Mutations in a minibinder against aldose 1-epimerase

The target was aldose 1-epimerase from Mucoromycotina, possibly a single domain of it: MTVSKLNLSLDSNVDQYTLMNDNKTLAVMVLNYGATISHILTPDKFGKIRDVVLGFDNYESYQSPHNPYFGAVIGRFANRIAHGKFTVDGEDYTLAINNAPNALHGGEKGFDKQLWDVEILSQQPPSIQLSYVSPDGDQGYPGQLTTRVTYTVHNDDTLSIDYRATLGGGATDEQRKSTIVNLTNHTYFNLAGVALNPTVLDTEITMTDSVKGFLELDDTGVPTGTELSWTDKPCMNFTGDAAGTTIGARKDELPITKGYDHPYVIHHDLKTDTSSLPLQKAAVARSPETGIELSFFTTEPAFQFYTGNWIASGQMKAKKSQDQVPIEPYAGFCLESSRFPDAPNKPEWRSSVLLQDGEGDVYAGKTVFGFKTINHDQEIPI

The starting minibinder had 64 residues: MEEKVTLEEWKKYFKKLNEDPDEPSDRLSKAVLEIFVDFFKDNGELEVTIFDGDEEITFRLKKE

The two are predicted to dock like this:
């Protein structure tokens, strides 16, 4: 048995799908609400099953104003758009300012707050496709967008996430209406499990040589357009001699954001369809408590590294699988693969997010999370 | 297929469908089952559909 469905809210048509590989070493639970990852279950170094993500057991908790996008797919445009404004095909668009002075994560009722249609694509491997048709004008975005997110759980203990979006029809007789698209998943990882460790501050982070640097941000969290190197801000470096440094070790060197909340750069092949690009290993995160190791792979040019700095203290409780402990600042970290933030307003980046109504124009990308358990009691390599 | 069953009959059926001859691989299936049981305890109702090839089997449980 690899696919099952729990009706999570009998009155609201919210379901939770369980995807479990044949090896029974990785299970992922996904809501049709927001295409949201609610659970990731994997064994620790002692063989105990850990739930390594933040989430909730019920639909009502996901609707809380304190929920900072736990596990959800973000769209139509992930991260910030400066002043909520962009121009496409000579037309100006204004978005709601939900993170003053900017628009954030698709607006007041973005993709994370929608009910997606679900199709089971395969039981071996277990795979579901979630679909949302975002109408023209949805949250201020032009054009009708058909969005599909496919989650697949593999026997090599990987979760693959395949994004695909196509623009269909227009608001005019020409039936051409360009839009902007930037999709990500906003899962919060705690590889110890939040019951065992209420923060991720002792999580060891390694970034690979695929990660070239990070984007400079203004005081409101919008990229300036400048890329910075490790010599510009050494605490941002998790490569080379800094590999395996913990999240907490240098967070106080980032006082404005109270830790990490920054877009890291992998490549500059800036097109709307990245799915044929190399799937690059960008990061590895490890819990010393559980020995659980997360590997992060993506075709995307960037990812936001966010360490849960702004989680509201004591406003939410963890799942029963995590002893319902209070959720605190730094309770989870995110690796949000995406296009560059504010790309519609930077001519050099716009091609990665500008989707045009026409043949062959597709938004697509792929991200993979791999899970492995390292047994410290064994001194011999596996 | 829809069945009205007791919680204990549901646990037995779910366990049989998720059995793997390689113990201790049952730990993950048990953890998933515990999540469903906890949902039932909290809400007084449970509806789970299991997909098995071309078949769908829906279980509905209600507290008396």
């Amino acid at each position: 048995m690899t696919v099952s469905k729990l009706n999570l809210s009998l009155d609201s048509n919210v379901d939770q799908y369980t995807l479990m590989n044949d090896n029974k070493t990785l299970a992922v639970m996904v809501l049709n609400y927001g295409a949201t990852i609610s659970h990731i279950l994997t064994p620790d170094k002692f063989g105990k099953i850990r739930d390594v993500v933040l989430g909730f057991d019920n639909y009502e908790s996901y609707q809380s104003p304190h929920n900072p996008y736990f596990g959800a797919v973000i769209g139509r445009f992930a991260n910030r758009i400066a002043h909520g404004k962009f121009t496409v095909d000579g037309e100006d668009y204004t978005l709601a300012i939900n993170n003053a002075p900017n628009a954030l994560h698709g607006g007041e009722k973005g993709f994370d707050k929608q009910l997606w249609d679900v199709e089971i694509l395969s039981q071996q491997p277990p795979s579901i496709q979630l679909s949302y048709v975002s109408p023209d004008g949805d949250q201020g975005y032009p054009g009708q967008l058909t969005t599909r997110v496919t989650y697949t759980v593999h026997n090599d203990d990987t979760l693959s996430i395949d994004y695909r979006a196509t623009l269909g029809g227009g608001a005019t007789d020409e039936q051409r209406k360009s839009t902007i698209v930037n999709l990500t998943n906003h899962t919060y990882f705690n590889l110890a499990g939040v019951a065992l460790n209420p923060t991720v501050l002792d999580t060891e982070i390694t970034m690979t040589d695929s990660v070239k640097g990070f984007l400079e941000l203004d005081d409101t969290g919008v990229p300036t357009g400048t890329e910075l190197s490790w010599t510009d801000k050494p605490c941002m470096n998790f490569t080379g001699d800094a590999a395996g440094t913990t999240i907490g070790a240098r967070k106080d060197e980032l006082p404005i954001t109270k830790g990490y909340d920054h877009p890291y750069v992998i490549h500059h092949d800036l097109k709307t369809d990245t799915s044929s690009l190399p799937l690059q290993k960008a990061a590895v995160a490890r819990s010393p408590e559980t020995g659980i190791e997360l590997s992060f792979f993506t075709t995307e040019p960037a990812f936001q590294f966010y360490t849960g700095n702004w989680i509201a203290s004591g406003q939410m409780k963890a799942k029963k699988s995590q002893d319902q402990v209070p959720i605190e600042p730094y309770a989870g970290f995110c690796l949000e693969s995406s296009r560059f933030p504010d790309a519609p307003n930077k001519p050099e980046w716009r091609s990665s997010v500008l989707l045009q109504d026409g043949e062959g124009d597709v938004y697509a990308g792929k991200t993979v999370f791999g899970f492995k358990t390292i047994n410290h009691d064994q001194e011999i390599p596996i | 297929m829809e069945e009205k069953v007791t919680l204990e009959e549901w646990k037995k059926y779910f366990k049989k469908l998720n059995e793997d001859p390689d113990e201790p691989s049952d730990r993950l299936s048990k953890a998933v089952l515990e999540i469903f049981v906890d949902f039932f305890k909290d809400n007084g109702e449970l509806e789970v559909t299991i997909f098995d090839g071309d078949e769908e089997i829906t279980f509905r449980l209600k507290k008396e």

The binder's second strand paired with the target's N-terminal strand through backbone hydrogen bonds to target Val3, Lys5 and Asn7. Its second helix lay across a largely hydrophobic surface that included target Leu6, Met20, Met29, Leu41 and Ile49. All structures and outcomes here were computed rather than measured, and real binding may differ. Each step mutated the incumbent, the best design up to that point.

1. Leu28Phe + Phe51Tyr. Binder Leu28, on the second helix, sat in a pocket formed by target Met20, Lys24 through Ala27, Leu41 and Ile49. Binder Phe51, on the pairing strand, lay against target Val3, Ser4, Lys5 and Ile120. The pair was predicted to be neutral and was not kept. Phe28 occupied the same pocket, but Tyr51 lost target Lys5, and binder Val32 lost target Thr18 and Met29. Gains and losses may have cancelled.

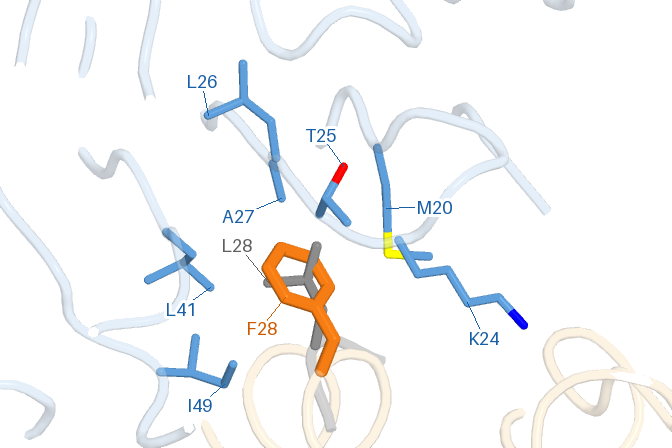
Leu28Phe among target Met20, Lys24 through Ala27, Leu41 and Ile49, with the old side chain gray, the new one orange and target residues blue. Throughout, dashed lines are the polar contacts of just the one model drawn; some don't hold up in repeat predictions, and the text doesn't count them.

2. Glu3Lys + Asp20Gly + Ser29Ala. In the binder, Glu3 on the first strand had no lasting target contact, loop residue Asp20 grazed target Lys24, and helical Ser29 brushed target Met20 and Lys24. This variant was expected to be a stronger binder and became the incumbent. The new residues added no contacts, although binder Asn18 traded its hydrogen bond to target Lys24 for packing. Alanine's helix preference or glycine's backbone freedom may have helped.

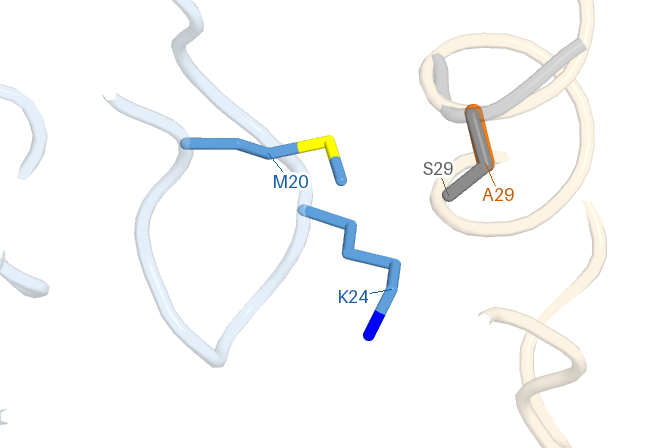
Ser29Ala beside target Met20 and Lys24.

3. Arg27Lys + Leu28Met + Glu47Tyr. Next to the pocket-filling Leu28, binder Arg27 touched target Gly47 and Ile49, hydrogen-bonding to the glycine's backbone. Binder Glu47 paired with target Asn7. The mutations were predicted to be tolerated, without gain, and the incumbent stayed. Lys27 kept the hydrogen bond, Met28 the pocket, and Tyr47 the pairing while also reaching target Leu10. Each apparently did its predecessor's job.

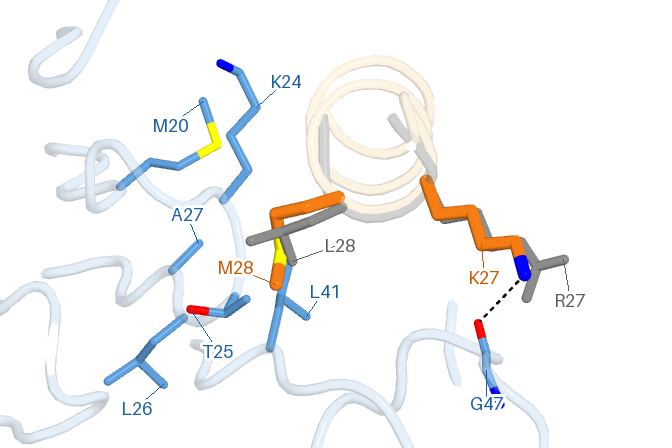
Leu28Met and Arg27Lys with target Met20, Lys24, Leu41 and Gly47.

4. Glu45Asp + Thr49Leu. Both lay on the binder's pairing strand, where Glu45 made no persistent contact and Thr49 paired with and rested against target Lys5. The combination was predicted to be strongly deleterious and was dropped. Leu49 kept both interactions, and scattered changes elsewhere hardly explained so large a loss. Aspartate and leucine both favor strands less than the residues they replaced, so the strand may have been destabilized.

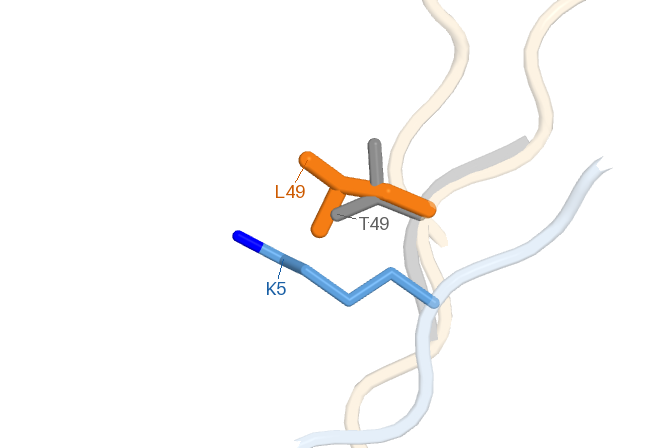
Thr49Leu against target Lys5.

5. Glu19Lys + Leu28Phe. Binder Glu19 sat in a loop without a steady partner, while Leu28 still held the pocket. Together these were predicted to be beneficial, and both were carried forward. Phe28 retained leucine's neighbors and reached target Pro43, and binder Asn18 gained a hydrogen bond to the backbone of target Met1. Fuller packing was a plausible cause, but Phe28 had brought no net gain in step 1, so Lys19 or the other differences may have mattered.

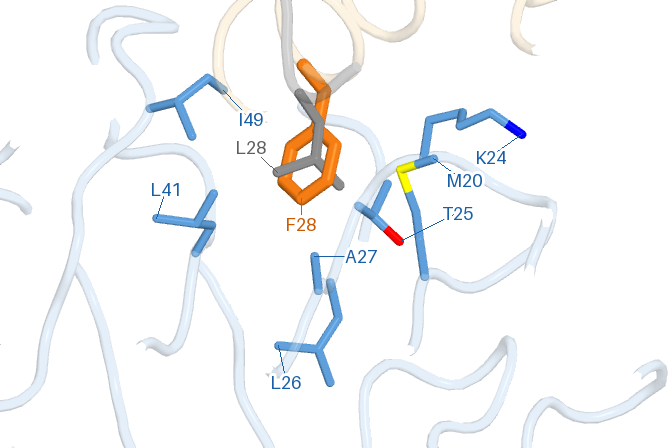
Leu28Phe surrounded by target Met20, Lys24 through Ala27, Leu41 and Ile49.

6. Ile35Arg + Asp38Asn. On the binder's second helix, Ile35 covered target Met29 and Leu41, and Asp38 touched target Lys320. The predicted effect was neutral, leaving the incumbent in place. Arg35 gave up Leu41 but reached target His39, hydrogen-bonded to target Gln16 and formed a salt bridge with target Asp57. The cost of stripping water from these polar groups probably offset the new bonds.

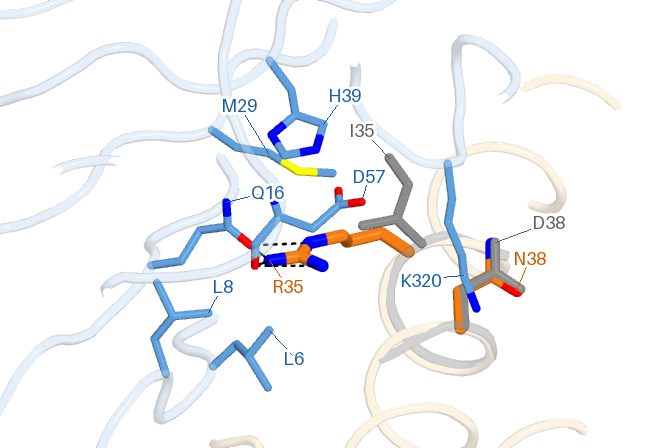
Ile35Arg and Asp38Asn with target Gln16, Met29, His39, Asp57 and Lys320.

7. Asp42Phe + Glu45Asp. Binder Asp42, late in the second helix, formed a salt bridge with target Lys320, and binder Glu45 now skimmed target Leu10. The result was expected to be a weaker binder and was discarded. Phe42 still touched the lysine but could not pair with its charge, and Asp45 had no stable contact. The missing salt bridge was a likely cause, though Asp45 may have contributed.

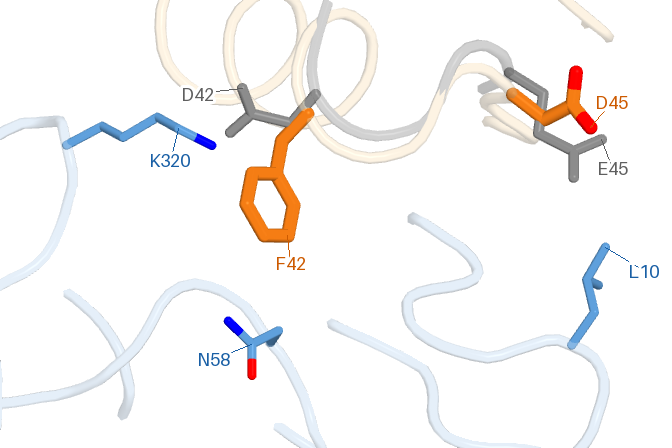
Asp42Phe and Glu45Asp with target Leu10, Asn58 and Lys320.

8. Arg27Leu + Phe51Ile. Binder Arg27 hydrogen-bonded to the backbone of target Gly47, and binder Phe51 covered target Val3 through Lys5 and Ile120. These mutations were predicted to be damaging and were not retained. Leu27 could not make the hydrogen bond. Ile51 kept the strand pairing and met target Gln123, but lost target Ser4 and Lys5. Losing either the donor or the broad ring could have been responsible.

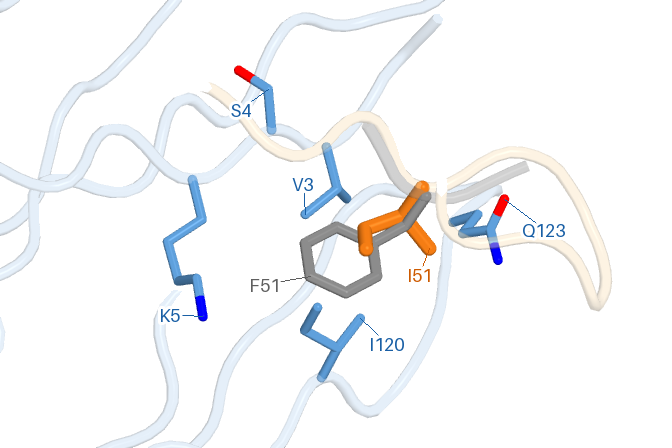
Phe51Ile with target Val3, Ser4, Lys5, Ile120 and Gln123.

9. Phe28Ser + Phe39His + Val48Ile. In the binder, Phe28 filled the pocket, helical Phe39 rested on target Leu6 and Leu8, and strand residue Val48 also touched Leu6. The prediction was for a weaker binder, so the incumbent stood. His39 and Ile48 kept their partners, whereas Ser28 exchanged the pocket packing for hydrogen bonds to the backbone of target Lys24 and Leu41. The emptied pocket seemed the likeliest cause, though it was not tested alone.

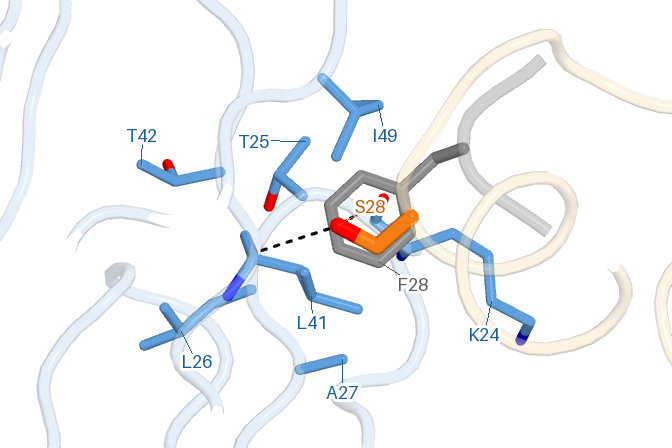
Phe28Ser with target Lys24 through Ala27, Leu41, Thr42 and Ile49.

10. Pro21Leu + Phe51Tyr. Binder Pro21 lay in a loop with no regular target contact, and Phe51 lay over the target's N-terminal strand and Ile120. The pair was predicted to be tolerated but was not adopted. Leu21 found no partner, and Tyr51 reproduced the phenylalanine's contacts, suggesting that the hydroxyl added little.

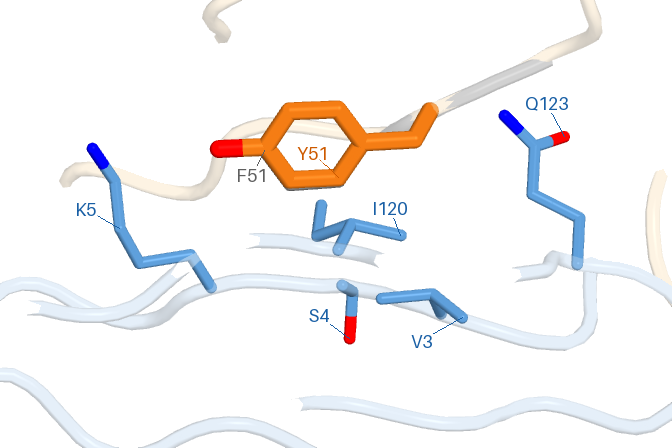
Phe51Tyr with target Val3, Ser4, Lys5, Ile120 and Gln123.

11. Phe14Tyr + Ile35Arg. Binder Phe14, on the first helix, touched target Met1, while binder Ile35 contacted target Met29 and Leu41. This design was expected to bind about as well as the incumbent, which remained. Tyr14 stayed on Met1 and Arg35 rebuilt its polar network from step 6, but binder Asn18 lost its hydrogen bond to Met1. Again the exchange appeared even.

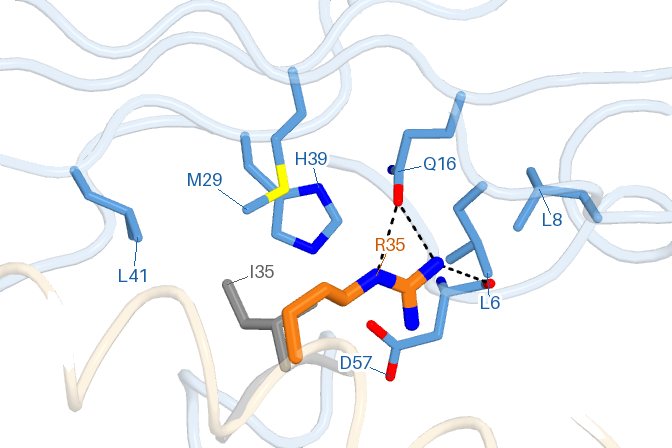
Ile35Arg with target Gln16, Met29, His39, Leu41 and Asp57.

12. Phe14Tyr + Ile35Arg + Asp38Asn. The binder's Phe14 met target Met1, its Ile35 met target Met29 and Leu41, and its Asp38 met target Lys320. Combined, the mutations were predicted to be neutral, and none was kept. Tyr14 and Arg35 behaved as before, and Asn38 still touched the lysine. Comparison with step 11 suggested that the charge at binder position 38 mattered little.

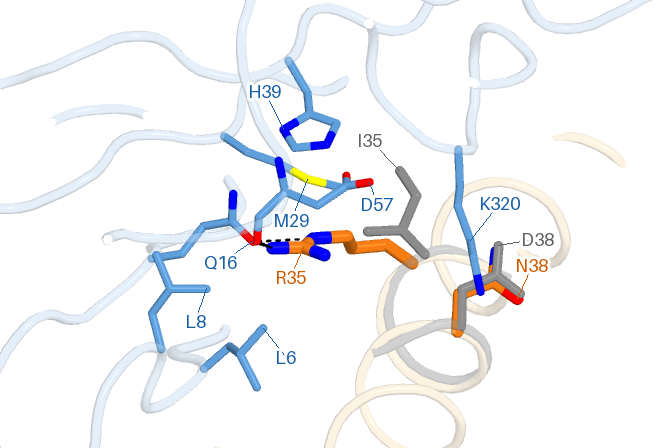
Ile35Arg and Asp38Asn near target Gln16, Met29, His39, Asp57 and Lys320.

13. Asp38Asn + Phe51Tyr. Binder Asp38 leaned on target Lys320, and binder Phe51 on target Val3 through Lys5 and Ile120. Neither stronger nor weaker binding was expected, and the incumbent was unchanged. Asn38 held its contact, while Tyr51 lost only Lys5. Both replacements were close in shape to the originals, which probably explained the indifference.

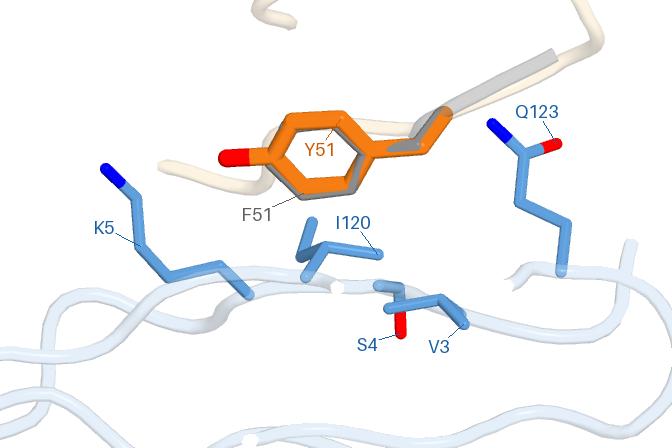
Phe51Tyr beside target Val3, Ser4, Lys5, Ile120 and Gln123.

14. Glu45Asp + Ile50Asn + Phe51Tyr. Along the binder's pairing strand, Glu45 grazed target Leu10, Ile50 touched target Met1, and Phe51 paired with target Val3. This set was predicted to be severely damaging and was rejected. The binder could not be placed reliably, so no new contacts could be read. Since Tyr51 had been tolerated elsewhere, suspicion fell on Asn50 and Asp45, both poor strand formers, with Asn50 also removing a hydrophobic side chain.

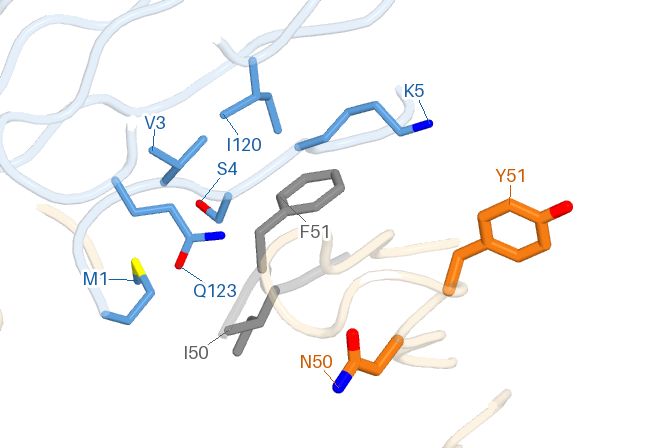
Phe51Tyr and Ile50Asn, laid onto the earlier design's pose, with target Met1, Val3, Lys5 and Ile120.

The best design was the incumbent from step 5, carrying Glu3Lys + Glu19Lys + Asp20Gly + Leu28Phe + Ser29Ala. It had a confidently predicted interface and was expected to be a much stronger binder than the start: MEKKVTLEEWKKYFKKLNKGPDEPSDRFAKAVLEIFVDFFKDNGELEVTIFDGDEEITFRLKKE

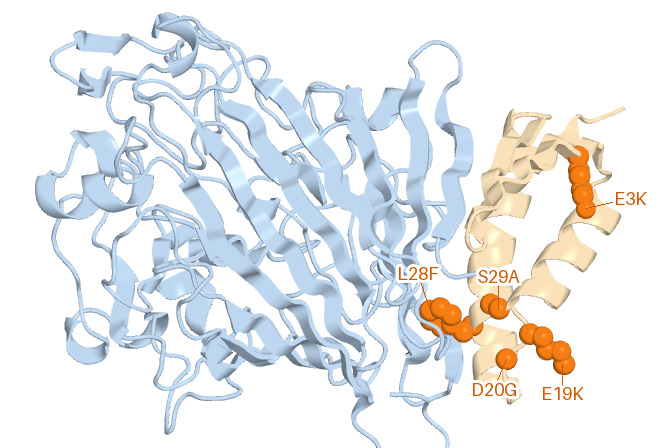
The final complex, with the target pale blue, the binder pale orange and the mutated side chains as orange spheres.

The predictions favored a binder that combined strand pairing with hydrophobic helix packing. Binder positions 47, 49 and 51 supplied the backbone pairing, best in a strand that retained Thr49, Ile50 and an aromatic residue at 51. The pocket around target Met20, Leu41 and Ile49 suited a large hydrophobic residue at binder position 28, phenylalanine in the best design, while binder Phe36, Phe39, Leu46 and Val48 covered target Leu6. The favored designs also had a hydrogen-bond donor, arginine or lysine, at binder position 27 and an aspartate at 42 facing target Lys320. Binder position 35 accepted isoleucine or arginine, and 38 aspartate or asparagine.

The predictions disfavored designs with a small polar residue in the pocket, hydrophobic replacements at binder positions 27 or 42, or poorer strand formers along the pairing strand. Every variant containing Glu45Asp was expected to bind more weakly, but because mutations always came in groups, these individual assignments remained inferences.